Side-chain edits to a CheW minibinder

Target, the chemotaxis protein CheW from Solirubrobacterales: MSTPTTRAAAPTTQQLVVLALGSEEYAVPIGHVQEIISYTAPRPVPSSDPCCRGVISLRGKIIPVFDLAMQLGVFAEPADDQRIVILEGPAGIAGVIVDDVDEVLEVDESDFEPMPQSGSAAVESVVEMKDRLIVLLAPDRLLEGLI

Starting binder, 75 residues: SRRRRRRRAVERVLRRYTRKLERNPGEPYEDENEIARELMEEIRDEVPEEERTLVYLTIVIYLIKLHKRLRRAAQ

Here is the predicted structure of the unmutated complex.
């Protein structure tokens, strides 16, 4: 008996923004990215979150900015020409500091590999390519931990 | 298809912008977001409204990498 849910649609691809933190590559789904701006030093604010670097003003909105490398446990010297990636999700809007933005990458969902349980709650999966291992972040869980 | 038409529009404006930069070497590059807004306005009728954020970010990221490559080449 065939199931009524055997509709295998066309291959499903996702578009990811690939971010650099040191020599490591991370990615977020492009639909959660509002904007990518040049680094500007956040204005410090009192915060109990050691990853919080302060706030920026973007078109009249005050947006908290976080050290993504610290959030993910990546220990590398900050790059000279960092960017702030503005992420949006159900928890709100936040900026995350990255060393670089590398590309928009289109991947087939079949290329995603599960992350072991020992990974961060912010990690969704990994994408393995020829000579690259890219860690896919879950923006909803990432933002929930930050704001 | 709509996807192919959109891709062609993006490639067209990015190619024209790249040629403009190559003909005017040495000038400082404008902010990538400002340039991307201008390019998006040129192709707004060729990009469905629900895809505009995607196309905008694709353009921004392309410009970031282009500007870095051209700065490095001018060293």
């Amino acid at each position: 008996m065939s199931t009524p849910t055997t509709r295998a649609a066309a291959p499903t691809t996702q578009q990811l923004v690939v971010l650099a933190l040191g020599s490591e590559e991370y990615a977020v789904p492009i639909g959660h990215v509002q904007e990518i701006i040049s680094y500007t030093a956040p204005r410090p604010v009192p915060s109990s979150d050691p990853c919080c670097r302060g706030v920026i003003s973007l078109r009249g909105k005050i947006i908290p900015v976080f050290d993504l490398a610290m959030q993910l446990g990546v220990f590398a010297e900050p790059a000279d020409d960092q960017r702030i990636v503005i992420l949006e999700g159900p928890a709100g809007i936040a900026g995350v500091i990255v060393d670089d933005v590398d590309e928009v990458l289109e991947v087939d969902e079949s290329d995603f590999e599960p992350m072991p349980q020992s990974g961060s709650a912010a990690v969704e999966s990994v994408v393995e390519m020829k000579d690259r291992l890219i860690v896919l972040l879950a923006p909803d869980r990432l933002l929930e931990g930050l704001i | 298809s709509r996807r192919r038409r959109r891709r062609r529009a993006v490639e067209r404006v990015l190619r024209r912008y790249t040629r403009k930069l190559e003909r005017n070497p040495g000038e400082p590059y404008e902010d990538e977001n400002e340039i991307a807004r201008e390019l998006m306005e040129e192709i707004r009728d060729e990009v469905p409204e629900e895809e505009r954020t995607l196309v905008y970010l694709t353009i921004v990221i392309y410009l970031i990498k282009l500007h870095k490559r051209l700065r490095r080449a001018a060293q």

The site was formed mainly by CheW strands, with a hydrophobic patch (V17, I30, V33, I36, V101, V104) bordered by charged residues. Binder helix 3 covered the patch with L54, L57 and I61, rested I64 against target R83, and directed K65 and K68 toward the acidic D100 and D102 region. From helix 2, E32 and R37 formed salt bridges with target R83 and E35, respectively, while N33 hydrogen-bonded to the target backbone at I36. All structures and effects on binding were predicted computationally, not measured.

1. T53Y and I64Y, both in helix 3, were expected to leave affinity about the same, so the starting design remained the current lead. Where T53 had only grazed target V33, Y53 met I30 and hydrogen-bonded to the backbone of V33 and Q34. Y64 kept the contact with target R83, spread over I36 to S38 and added backbone hydrogen bonds. Losses elsewhere, including the bridge from binder E32 to target R83, may have offset these gains.

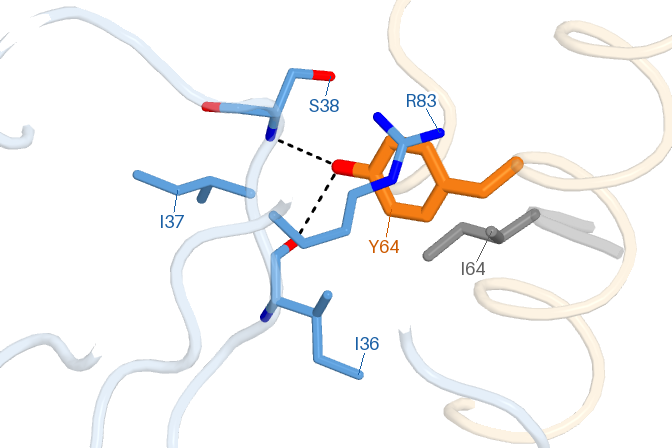
I64Y with target I36, I37, S38 and R83, showing the old side chain in gray, the new one in orange and target residues in blue. Here and below, any dashes link polar atoms that lie close in one sampled model; only those that persist from model to model count as bonds in the text.

2. E32M and R37N in helix 2 were expected to reduce affinity sharply and were dropped. Neutral side chains replaced the partners of target R83 and E35, and the binder could no longer be placed reliably. Lost charge pairing was a plausible cause, though the share of each edit was unknown.

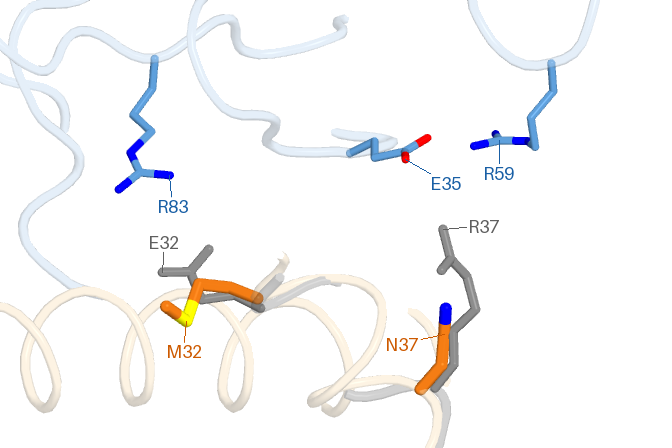
R37N and E32M with target E35, R59 and R83.

3. E32K alone was expected to hurt severely and was discarded. Again no dependable binding arrangement emerged. Since trial 1 had lost the bridge to target R83 without a net penalty, the damage here may have come from also placing a positive charge beside that arginine.

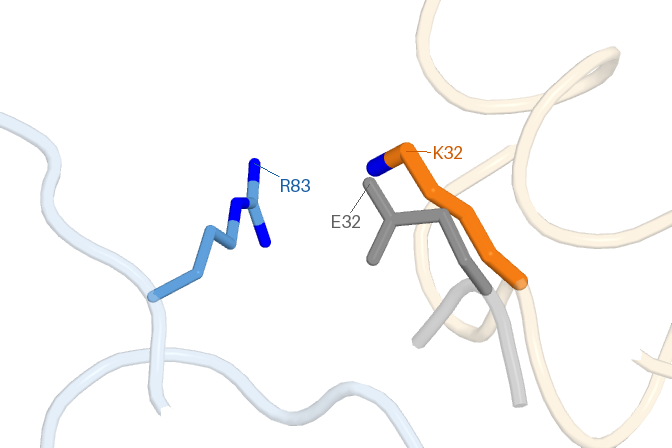
E32K beside target R83.

4. With I61W and K68R in helix 3, affinity was expected to fall steeply, and neither was kept. I61 had sat among target V17, I36, V101, E103 and V104, and K68 had paired with target D100. The edited complex was too uncertain to interpret. Tryptophan may have been too bulky for that enclosed position, but a contribution from K68R could not be excluded.

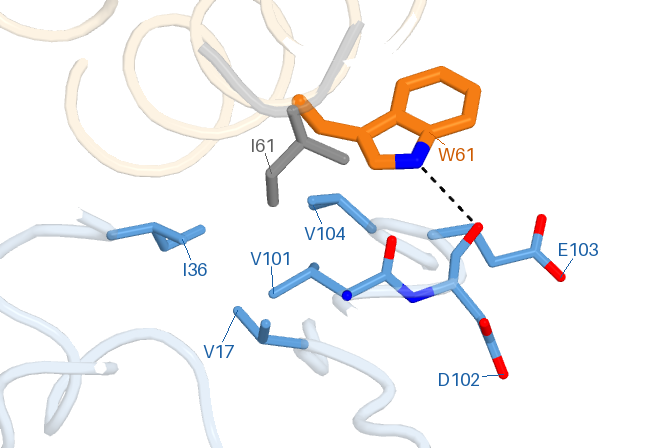
I61W among target V17, I36 and V101 to V104.

5. T53L and L54Y, early in helix 3, were expected to enhance affinity, and this design became the current lead. L53 exchanged threonine's marginal contact with target V33 for hydrophobic packing against I30. Y54 stayed against target Q15 but reached V104 instead of I30, and binder I64 gained contact with target I36 and V101. Together the edits may have covered the patch better, despite binder L57 losing target I36.

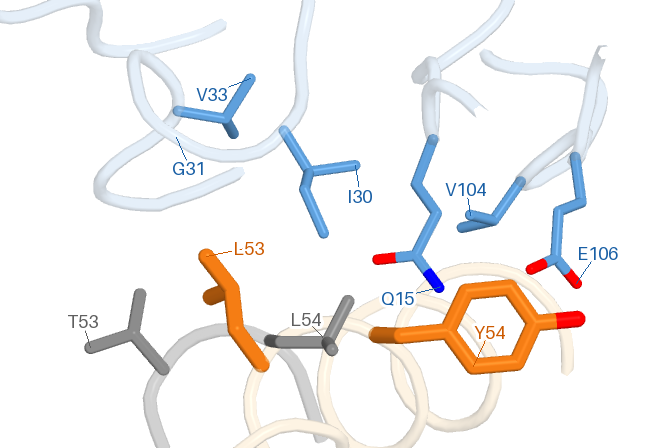
L54Y and T53L with target Q15, I30, V33 and V104.

6. L53M was expected to make little difference, and leucine stayed. Methionine lay against target I30 just as leucine had, suggesting that either flexible, nonpolar side chain could serve at this edge of the patch.

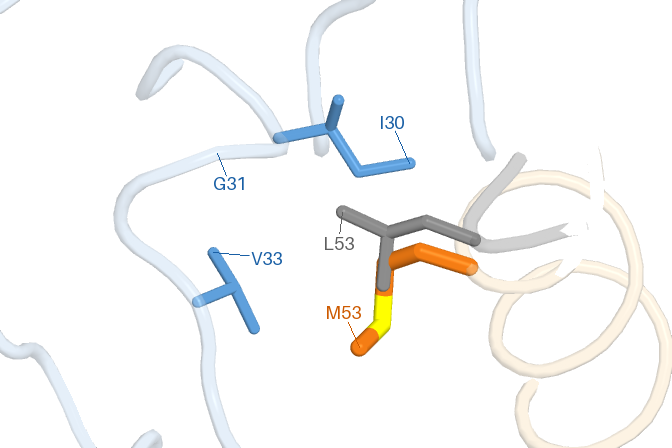
L53M near target I30, G31 and V33.

7. L57F in helix 3 was expected to help and joined the current lead. Leucine had touched only target I30 and V33; phenylalanine kept both and extended along the strand to E35 and I36. The broader ring probably filled space that leucine had left open, outweighing the loss of the salt bridge between binder K65 and target D100.

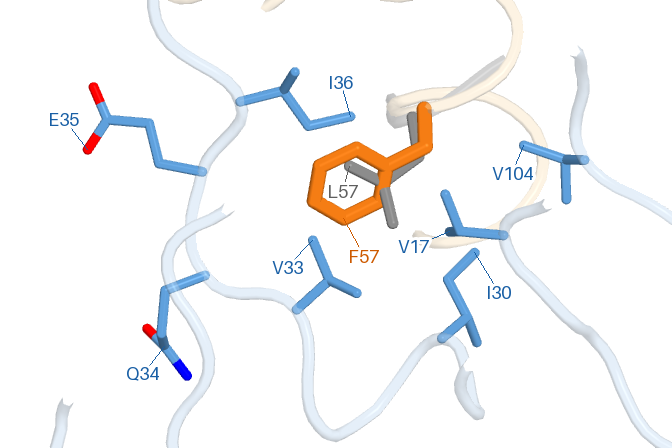
L57F with target V17, I30, V33 to I36 and V104.

8. L14A in helix 1 and E51D in helix 3 were together expected to enhance affinity, and both were carried forward. Position 14 made no lasting contact with CheW in either form. Unlike the longer glutamate, D51 hydrogen-bonded to target Q15, although it lay near the negative charge of E106. Binder R6 also gained a salt bridge to E106. These polar contacts may have explained the gain, but neither edit was tested alone.

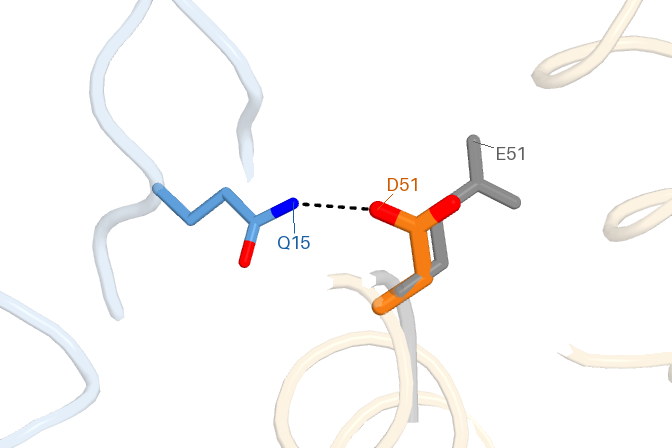
E51D beside target Q15.

9. R7D in helix 1 was expected to have essentially no effect and was not adopted. Neither side chain engaged CheW consistently, which probably explained why even a charge reversal was tolerated.

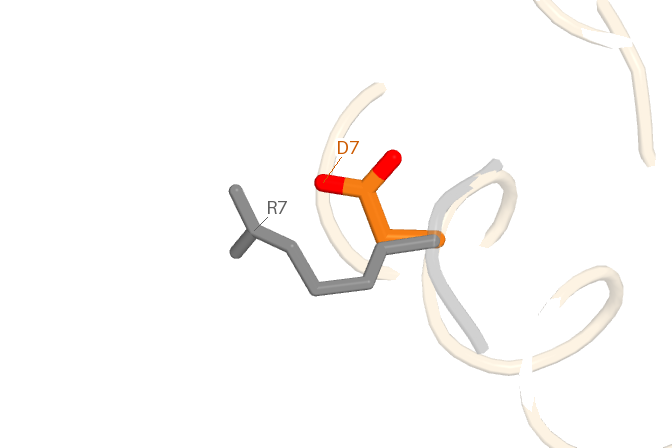
R7D, with no target residue near enough to draw.

10. For E50R and Y62H in helix 3, expected affinity held about level, and the current lead stood. E50 had only brushed target Q15, whereas R50 formed a salt bridge with E106. Position 62 had no persistent partner before or after. The new bridge may have added little because arginines in binder helix 1 already paired with that glutamate.

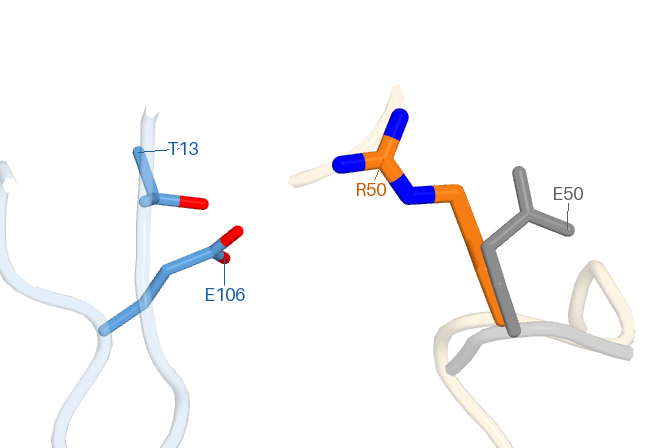
E50R with target T13 and E106.

11. D51N and I64E in helix 3 were expected to reduce affinity and were set aside. N51 preserved the hydrogen bond to target Q15 while removing a negative charge near E106. E64 added a salt bridge to target R83, which isoleucine had simply leaned against, but binder E32 lost its own bridge to that arginine. Binder V60 also lost contact with target I36. The design may have merely swapped one ion pair for another at the cost of nonpolar packing.

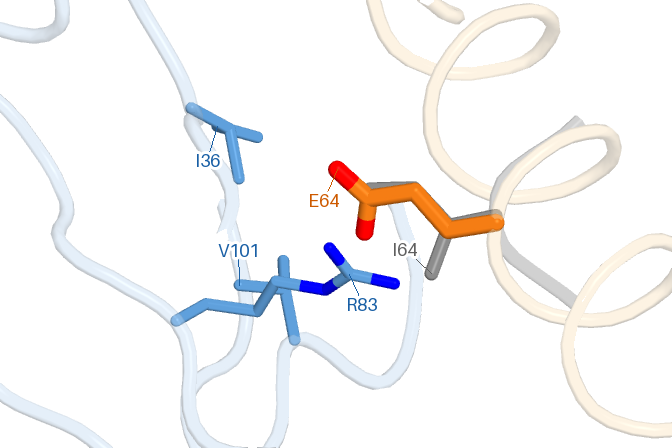
I64E with target I36, R83 and V101.

12. Y54D and F57S were expected to hurt greatly, so both aromatic residues stayed in the current lead. Y54 had covered target Q15 and V104, and F57 had spanned I30 and V33 to I36; each replacement reached only I30. The hydrogen bond from binder D51 to target Q15 disappeared too. Small polar side chains probably left much of the hydrophobic patch uncovered.

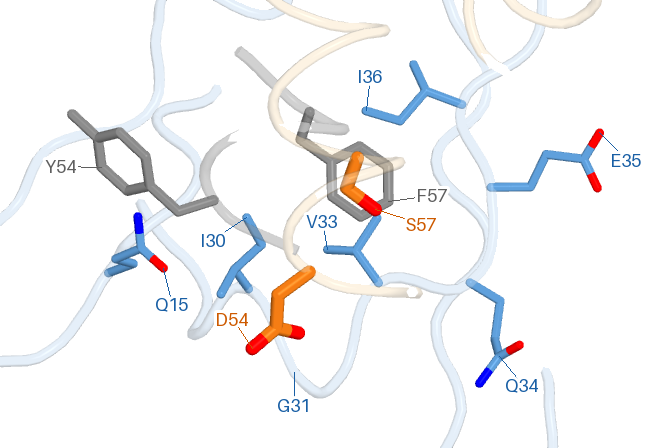
F57S and Y54D with target Q15, I30 and V33 to I36.

13. E30L, in a binder loop, was expected neither to help nor to hurt appreciably and was not retained. Neither residue had a stable partner on CheW. Elsewhere, binder I61 lost contact with target I36 and binder R71 lost its bridge to target D81, suggesting that these particular contacts were dispensable here.

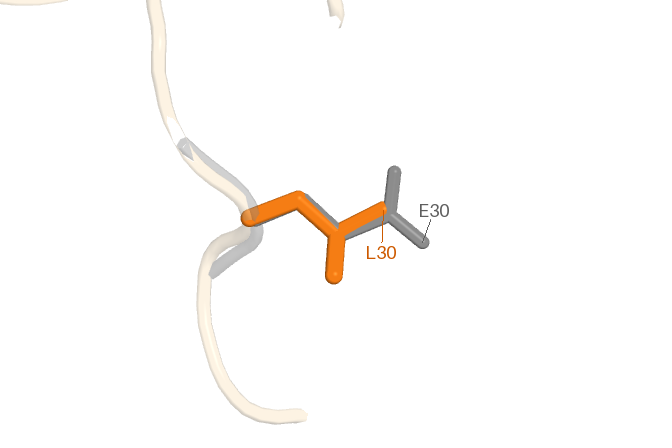
E30L, with no target residue close enough to show.

14. R2V in helix 1 and I61M in helix 3 were expected to lower affinity, leaving the current lead unchanged. Valine gave up the salt bridge from R2 to target E106. M61 kept target V101 and E103 and reached V17 and V104, but both it and binder V60 lost I36. Either the missing charge or the shifted packing could have been responsible.

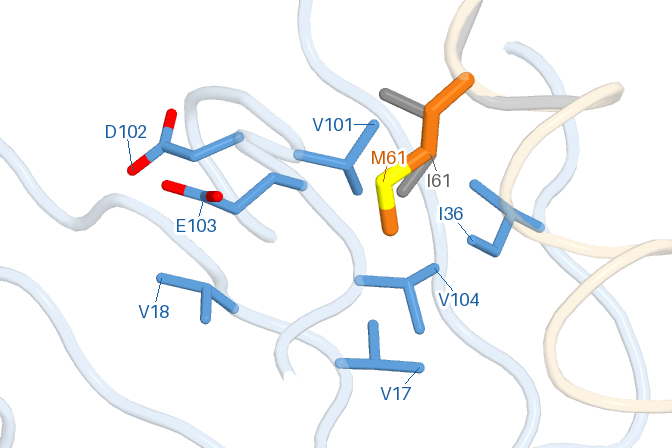
I61M among target V17, I36 and V101 to V104.

15. The combination of F57L and K65R in helix 3 was expected to hurt and was rejected. Leucine withdrew from target Q34, E35 and I36, keeping I30 and V33. K65 had hydrogen-bonded to the target backbone at D102; R65 did so at V101 and formed salt bridges with D100 and D102. In line with trial 7, losing the ring probably cost more than any benefit from the added ion pairs.

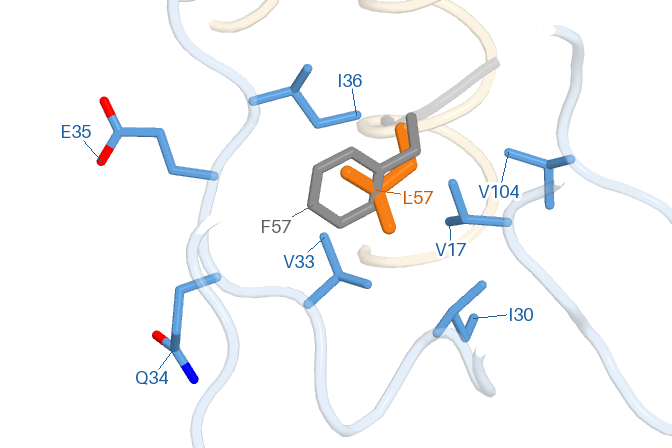
F57L with target V17, I30, V33 to I36 and V104.

16. R3N in helix 1 and F57R in helix 3 were expected to reduce affinity by a wide margin, and both were abandoned. N3 lost arginine's packing and salt bridge with target E106. R57 still touched target I30 and V33 and hydrogen-bonded to the backbone of V33 and Q34, but no longer covered E35 or I36. A charged group was probably a poor substitute for the ring on this surface, although R3N may have shared the blame.

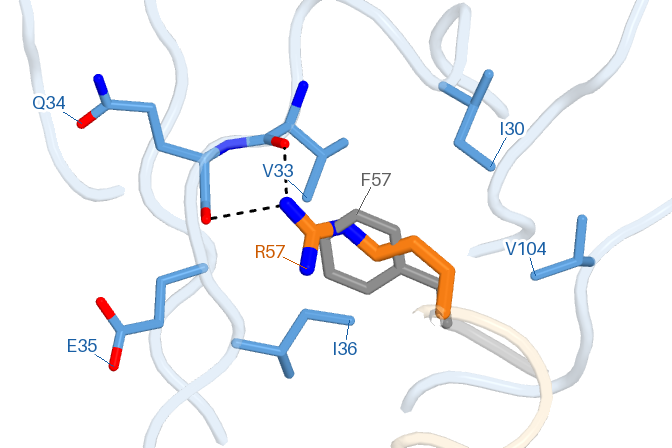
F57R with target I30, V33 to I36 and V104.

17. R3Y in helix 1 and V60F in helix 3 were expected to hurt and were not taken forward. Y3 gave up the pairing with target E106. F60 met target I36 as valine had, but binder I61 lost that residue, and binder N33 and F57 lost target E35. The larger ring may have crowded its neighbours, an effect that could not be separated from the lost charge.

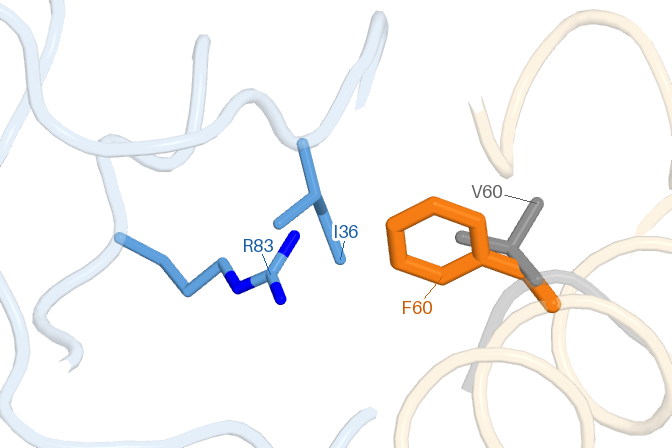
V60F with target I36 and R83.

The best design overall came from trial 8 and carried L14A, E51D, T53L, L54Y and L57F. Together these edits were expected to enhance affinity greatly over the start, and the interface was predicted with confidence.

Final binder: SRRRRRRRAVERVARRYTRKLERNPGEPYEDENEIARELMEEIRDEVPEEDRLYVYFTIVIYLIKLHKRLRRAAQ

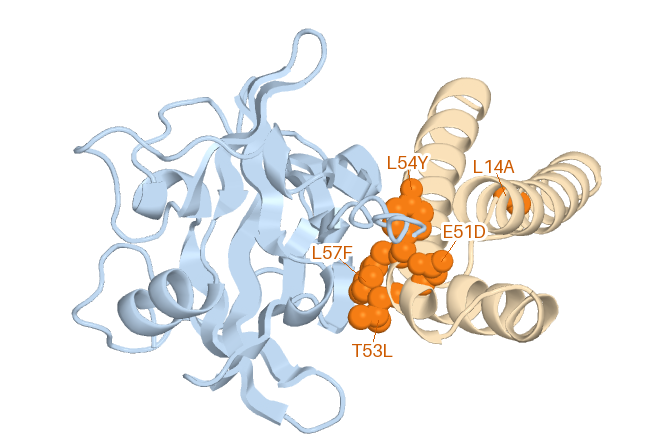
The whole final complex, with the target in pale blue, the binder in pale orange and side chains that differ from the start as orange spheres.

For this face of CheW, the predictions favored a closely fitted, largely nonpolar surface on binder helix 3. The clearest preference was for phenylalanine at 57, lying across target I30 and V33 to I36. Around it, the favored designs had leucine or methionine at 53 against target I30, tyrosine at 54 against Q15 and V104, and branched aliphatic residues at 60, 61 and 64 over target I36, V101 and R83.

At the rim, the predictions favored complementary polar groups: binder E32 opposite target R83, binder N33 and K65 at the exposed strand backbone, binder D51 at target Q15, binder K68 at target D100, and the helix 1 arginines at 2, 3 and 6 around target E106. Most of these preferences rested on paired edits or retained contacts, so they were less certain.

The predictions argued against lysine at binder position 32 and, from paired edits, against small polar or charged residues at 54 and 57 and bulky rings at 60 and 61. Extra hydrogen bonds or salt bridges brought no expected gain when they came at the expense of the central packing.